The starting design is a 94-residue helical minibinder that lays its first two helices against a bacterial cyclic nucleotide-binding domain-containing protein.

Target sequence: MRYLSHAVLHAGQVYRQSLVAIVDGKVEVSRFDREEHSTVFVSGLVAVVADNRVTNVNIGQLDRIVKTAPLVETAILRAMRYMKGRSLFVNAGDVPRLIVLQR

Starting binder sequence: SEVERLEREVRRYLYRLFMLSFKAADSKDKAALRLAQKAMDKYVGEEGRKVGSMSEEELRRFIEHLKKLEEALKKLVAGDVEGAKRLFRELLRA

Modelled complex:
Amino acid sequence: MRYLSHAVLHAGQVYRQSLVAIVDGKVEVSRFDREEHSTVFVSGLVAVVADNRVTNVNIGQLDRIVKTAPLVETAILRAMRYMKGRSLFVNAGDVPRLIVLQR
Amino acid sequence: SEVERLEREVRRYLYRLFMLSFKAADSKDKAALRLAQKAMDKYVGEEGRKVGSMSEEELRRFIEHLKKLEEALKKLVAGDVEGAKRLFRELLRA
């Protein structure tokens, strides 16, 4: 299953115009090209987080950031700052998890 | 079926709307960007999540809204900021 969103937040980077999926346990980020059959549209962001650091508090705060920012670019900046401050990005050896953040 | 055909047409609009939104993000008019974001939130977000439960009639009306949203984003990309704002406001009232 592939997600198309306003941005993908992965490994400390912002990927715009991008699709994201987990394939064989690995994060695949690719440029938006054309419709593919399994694409899920996200009016918001997709954050790639280390699975063992996902908590209800972290998800709740990311959700609030995305829903309350007036522009998606503001949501991106705030979400990136939050993820960096809480060490949520995937590192080597981490199991990745996709967090869908709807606006 | 006709419902399946209309759902595929909606998906084609959603792809184009995302492509246009990426281009429109370069606009320097913050008010227009806020209106565009609200319209995207309403139609691509809230309404778009309901597509699987829409009747044929609802899908046809939804496509008409998506056409207008596409027109508004095209105007914003082309620099017709006031034309875009007018269309976004119409979409937000509907």
């Amino acid at each position: 299953m592939r997600y198309l969103s306003h941005a993908v937040l992965h490994a400390g980077q912002v990927y715009r115009q991008s699709l994201v999926a987990i394939v064989d346990g690995k994060v695949e980020v690719s440029r938006f090209d054309r419709e593919e059959h399994s694409t899920v549209f996200v009016s918001g962001l997709v954050a790639v987080v280390a699975d063992n650091r996902v908590t209800n508090v972290n998800i709740g705060q990311l959700d609030r950031i995305v829903k309350t920012a007036p522009l998606v670019e503001t949501a991106i900046l705030r979400a990136m700052r939050y993820m960096k401050g809480r060490s949520l990005f995937v590192n080597a050896g981490d199991v990745p998890r996709l967090i869908v953040l709807q606006r | 079926s006709e419902v399946e055909r209309l759902e595929r047409e909606v998906r084609r609009y959603l792809y184009r709307l995302f492509m246009l939104s990426f281009k429109a993000a370069d606009s320097k008019d913050k008010a227009a960007l806020r209106l565009a974001q609200k319209a995207m939130d309403k139609y691509v977000g809230e309404e778009g999540r309901k597509v699987g439960s829409m009747s044929e009639e609802e899908l046809r009306r939804f496509i008409e809204h998506l056409k207008k949203l596409e027109e508004a984003l095209k105007k914003l990309v082309a620099g017709d900021v006031e034309g875009a704002k007018r269309l976004f406001r119409e979409l937000l009232r509907a």

On helix 1, the binder's Leu14, Tyr15, Phe18, Met19 and Phe22 cover a largely nonpolar patch formed by the target's Leu4, His6, Phe32 and Phe41. Helix 2 makes more polar contacts, including a salt bridge from binder Asp41 to target Arg103. All structures and outcomes here are computed predictions, and none has been verified by measurement.

Each round edits the parent, meaning the best design so far. In round 1, the F18T and R49H variant loses to the parent on predicted affinity. Binder Phe18 spans the target's Leu4, Ser5, His6 and Phe41, whereas the small threonine reaches only Leu4. Binder His49 keeps the hydrogen bond to target Gln102 and adds one to the backbone of Phe41, but the binder's Arg11 and Tyr15 lose bonds to the target backbone. The lost aromatic surface is the likelier cause.

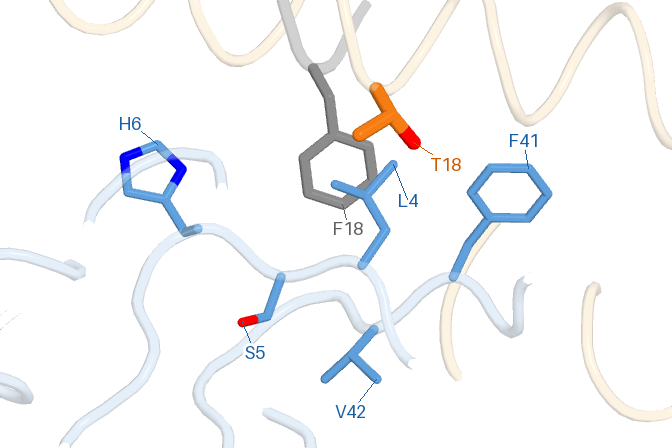
F18T near target Leu4, Ser5, His6 and Phe41, with the old side chain gray, the new one orange and target residues blue. Each close-up shows one of several predicted models, with close polar atoms joined by dashes; the text goes by what most predictions agree on, which may be fewer bonds.

Round 2 brings R11E and Q37E, and predicted affinity goes up. Binder Gln37 merely rests against target Arg103. Glutamate, similar in size but charged, forms a salt bridge with it, packs against the target's Leu71 and Val72, and hydrogen-bonds to the Val72 backbone. Binder Glu11 stays on target Phe41 but gives up the arginine's bond to the Thr39 backbone. The gain probably comes from position 37, and both edits pass into the new parent.

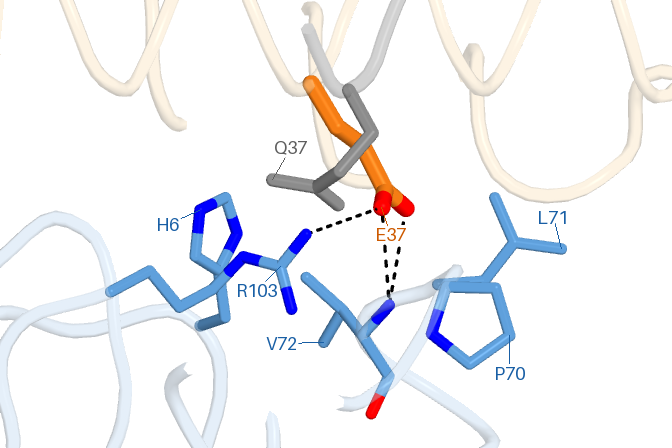
Q37E beside target Leu71, Val72 and Arg103.

Given M19P and D41E in round 3, modelled binding drops sharply. No reliable pose emerges, so only the parent's contacts can guide an explanation. Binder Met19 lies on target Phe32, and proline, lacking a backbone NH, may distort helix 1. Binder Asp41 bonds to the target's Ser43 and Arg103, an arrangement that the longer glutamate may not fit.

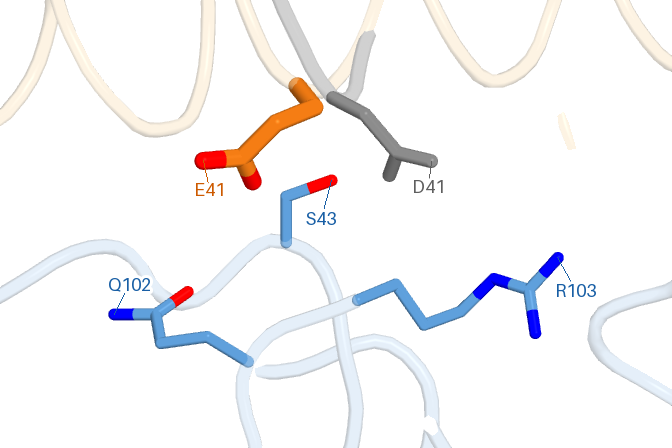
D41E near target Ser43, Gln102 and Arg103.

In round 4, F22T with E37R is expected to lower affinity greatly, and the binder's placement becomes uncertain. Threonine removes the ring that covers the target's His6, Gln17 and Phe32. Arginine puts a positive charge where binder Glu37 pairs with target Arg103, plausibly turning attraction into repulsion.

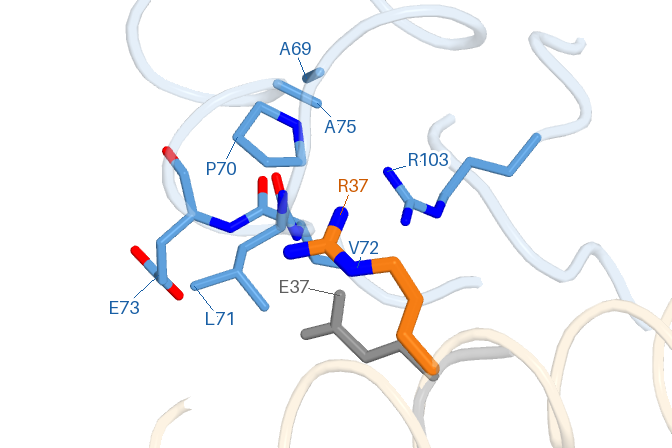
E37R laid onto the parent's pose, near target Leu71, Val72 and Arg103.

For Y15K and S21V in round 5, the predicted verdict is strongly unfavorable, with no trustworthy pose. Binder Ser21 only grazes target His6. Binder Tyr15, however, packs among the target's Leu4, Phe32, Glu35 and Phe41 and hydrogen-bonds to Thr39 and the Glu36 backbone. Lysine might seem suited to the nearby glutamates, but it probably cannot replace a broad ring with a hydroxyl at its tip.

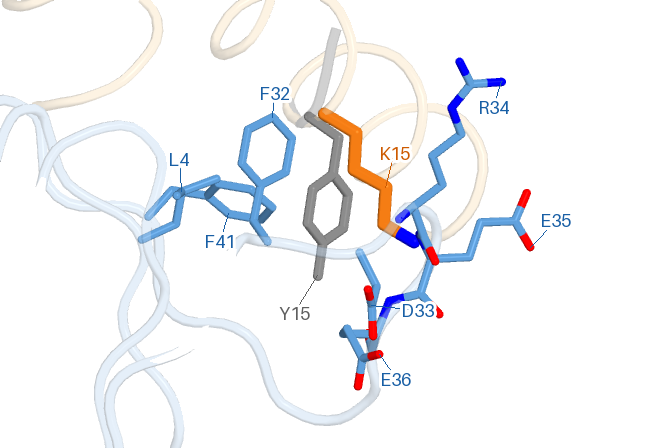
Y15K laid onto the parent's pose, among target Leu4, Phe32, Glu35, Glu36 and Phe41.

Carrying F22V and E37Q in round 6, the modelled complex appears far less stable than the parent's and has no convincing arrangement. Glutamine removes the charge that pairs with target Arg103, yet the starting design docks with that same residue. This points to the loss of binder Phe22 as a contributor: valine is nonpolar, but probably too short to cover the same surface.

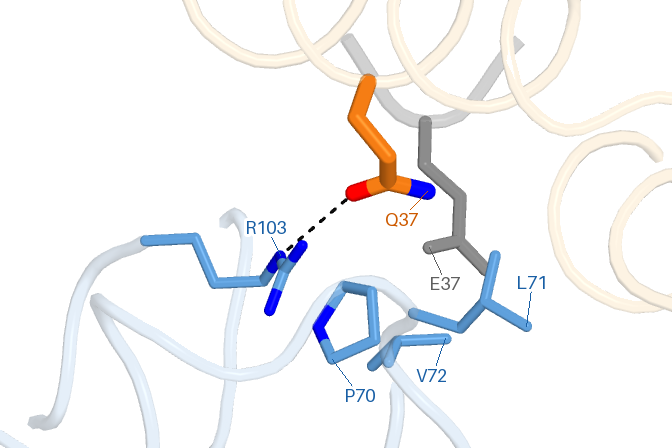
E37Q beside target Leu71, Val72 and Arg103.

In round 7, the M40I and D41N variant falls far behind the parent on predicted affinity and yields no dependable pose. Binder Met40 only brushes the target's His6 and Ser43. Asparagine keeps the size of binder Asp41 but cannot form a salt bridge with target Arg103, which suggests that charge matters here, although the branched isoleucine may share the blame.

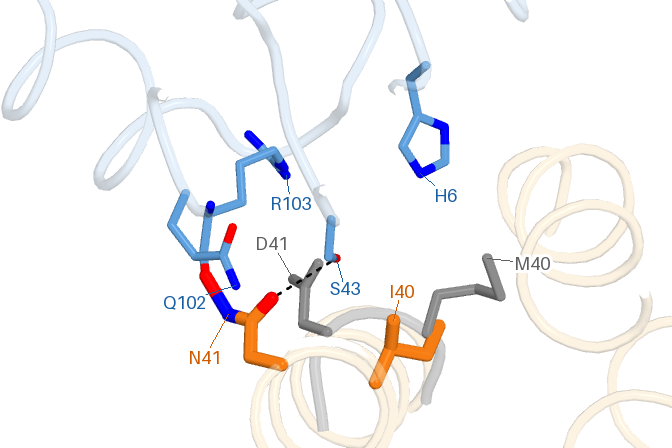
D41N and M40I near target His6, Ser43 and Arg103.

With R34V and L87E in round 8, computed affinity moves up. Binder Arg34 hardly meets the target's Pro70 and Leu71, whereas valine settles against Leu71, a natural nonpolar partner. Position 87, on helix 4, makes no lasting contact before or after. Elsewhere, binder Arg12 gains contact with target Glu35, and binder Met40 gains a backbone hydrogen bond with target Ser43. Valine is the more evident explanation, and both edits are kept.

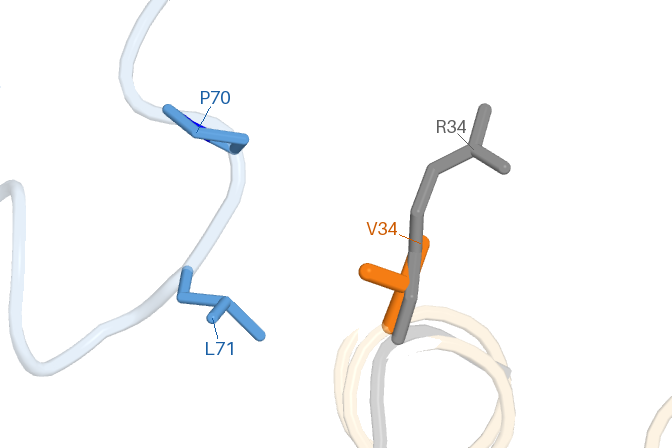
R34V beside target Pro70 and Leu71.

Given E7R and L14F in round 9, predicted binding rises. Binder position 7 stays off the interface. Position 14 packs against target Phe41 with either side chain, and a ring may suit that aromatic partner better. Still, no new partner appears and binder Val44 loses touch with target Ser43, so the contacts do not fully explain the gain. This variant becomes the parent.

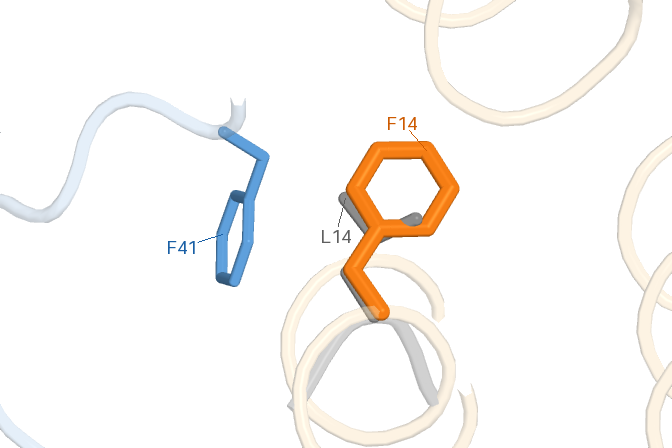
L14F against target Phe41.

In round 10, E11R with F18L is expected to weaken affinity considerably. Leucine holds the target's Leu4 and Phe41 but lets go of Ser5 and His6, and the binder's Arg12, Tyr15 and Phe22 also shed contacts. The restored Arg11 still lies on target Phe41. As in round 1, the result suggests that position 18 needs the breadth of a ring.

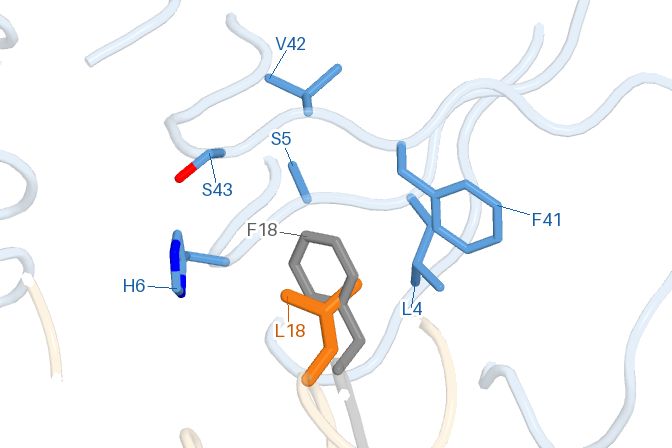
F18L near target Leu4, Ser5, His6 and Phe41.

For K30R and V34L in round 11, the predicted verdict is neutral. Either basic residue at binder position 30 only skims target Leu71. Binder Leu34 keeps the Leu71 contact and extends to target Pro70, with no evident benefit. The parent is retained.

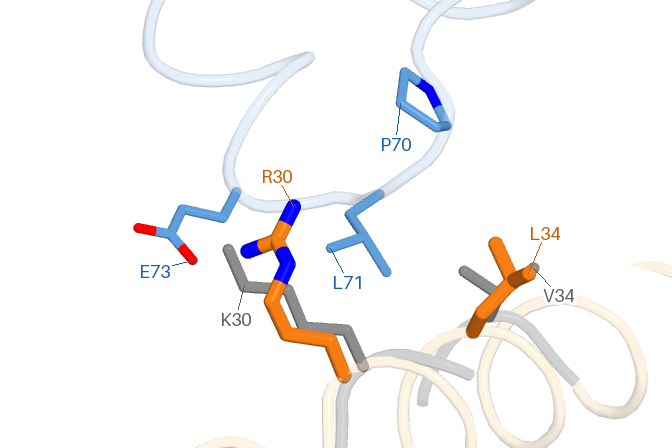
V34L and K30R near target Pro70 and Leu71.

Carrying L33V and G45N in round 12, the complex appears much less stable in the model. Binder Leu33 packs against target Leu71, which the shorter valine no longer holds. Binder Gly45 lies just at target Ser43, while asparagine only grazes Phe41. Binder Phe22 also loses target Leu4, and binder Arg49 its packing against Gln102. A side chain at position 45 may be nudging the binder out of place.

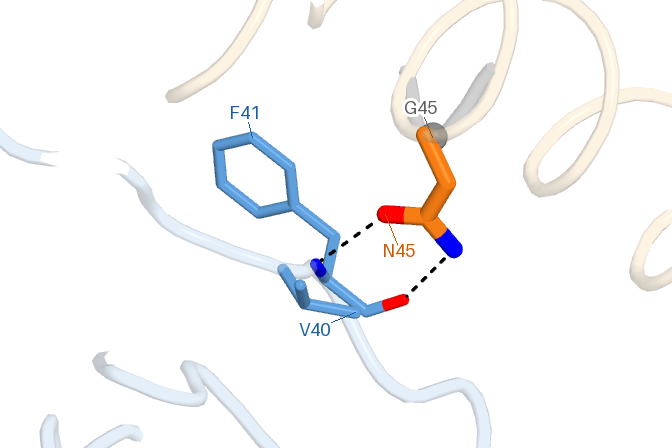
G45N near target Val40 and Phe41, with the old binder laid onto the new pose.

In round 13, the V34F and E37A variant trails the parent on predicted affinity. Binder Phe34 contacts target Pro70 instead of Leu71, which binder Lys30 picks up. Alanine gives up both the salt bridge to target Arg103 and the hydrogen bond to the Val72 backbone, probably the greater cost.

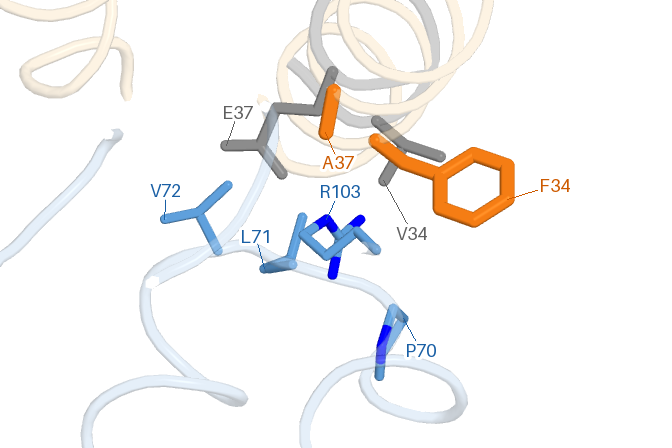
E37A and V34F near target Pro70, Leu71, Val72 and Arg103.

Round 14 pairs F14Y with E37A, and computed affinity goes down. Binder Tyr14 packs against target Phe41, as phenylalanine does. Alanine again forfeits the glutamate's polar bonds, and binder Arg49 leaves target Gln102. Since E37A costs the same bonds alongside different edits, it is the likely common cause.

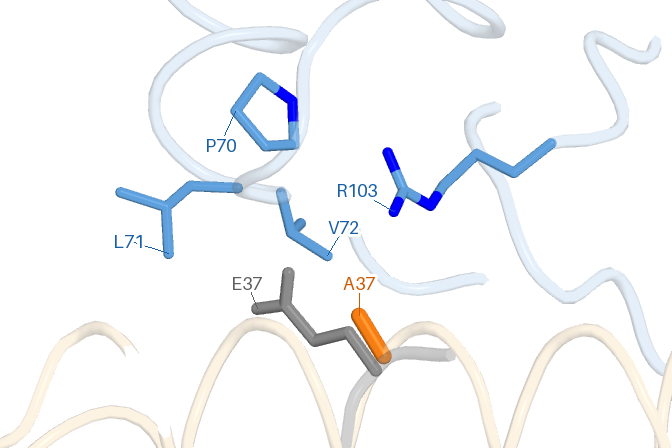
E37A near target Leu71, Val72 and Arg103.

Given F14L and D41R in round 15, predicted binding falls steeply, with no credible pose. Earlier parents dock with Leu14, so suspicion rests mainly on binder Arg41, which sets a bulky positive group where aspartate pairs with target Arg103.

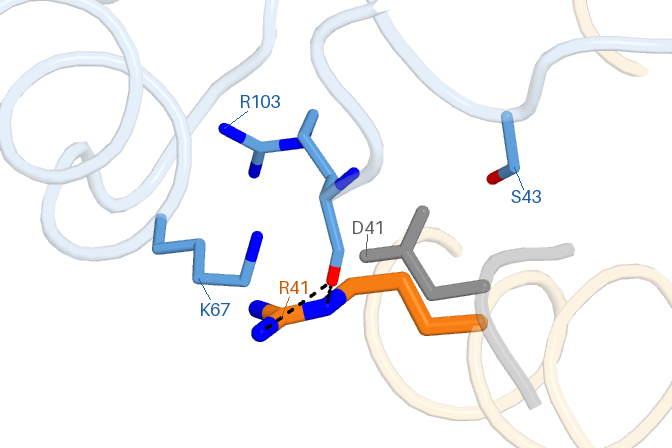
D41R near target Ser43, Lys67 and Arg103.

In round 16, M40L with R49D is expected to reduce affinity severely, leaving the pose unresolved. Binder Arg49 packs against and hydrogen-bonds to target Gln102, which the short aspartate may not reach. Binder Met40 makes only glancing contact with the target's His6 and Ser43, but it is also replaced in the poorly scoring round 7 variant, so its role cannot be dismissed.

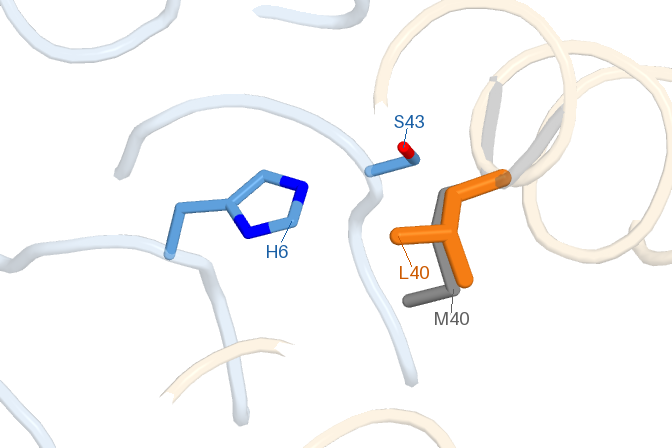
M40L laid onto the parent's pose, near target His6 and Ser43.

The best design overall is the one from round 9, carrying E7R, R11E, L14F, R34V, Q37E and L87E. It has a confidently modelled interface and is predicted to bind far better than the starting design.

Final binder sequence: SEVERLRREVERYFYRLFMLSFKAADSKDKAALVLAEKAMDKYVGEEGRKVGSMSEEELRRFIEHLKKLEEALKKLVAGDVEGAKREFRELLRA

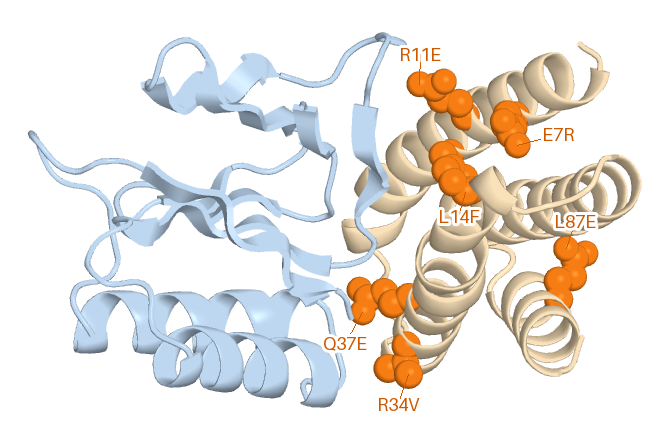
The whole final complex, with the target pale blue, the binder pale orange and side chains that differ from the start as orange spheres.

Because the edits come in pairs, the preferences at single positions remain inferences. On binder helix 1, the predictions favor an aromatic face: Tyr15 for both packing and hydrogen bonds, and Phe14, Phe18 and Phe22, with Met19, over the target's Leu4, His6, Phe32 and Phe41. On helix 2, they favor acidic Glu37 and Asp41 around target Arg103, Leu33 and a modest aliphatic residue at position 34 against target Leu71, and Arg49 reaching target Gln102. They disfavor shrinking the rings, removing or reversing either negative charge, lengthening Asp41 and placing proline within helix 1. They also suggest leaving the binder's Met40 and Gly45 alone, however light their contacts look.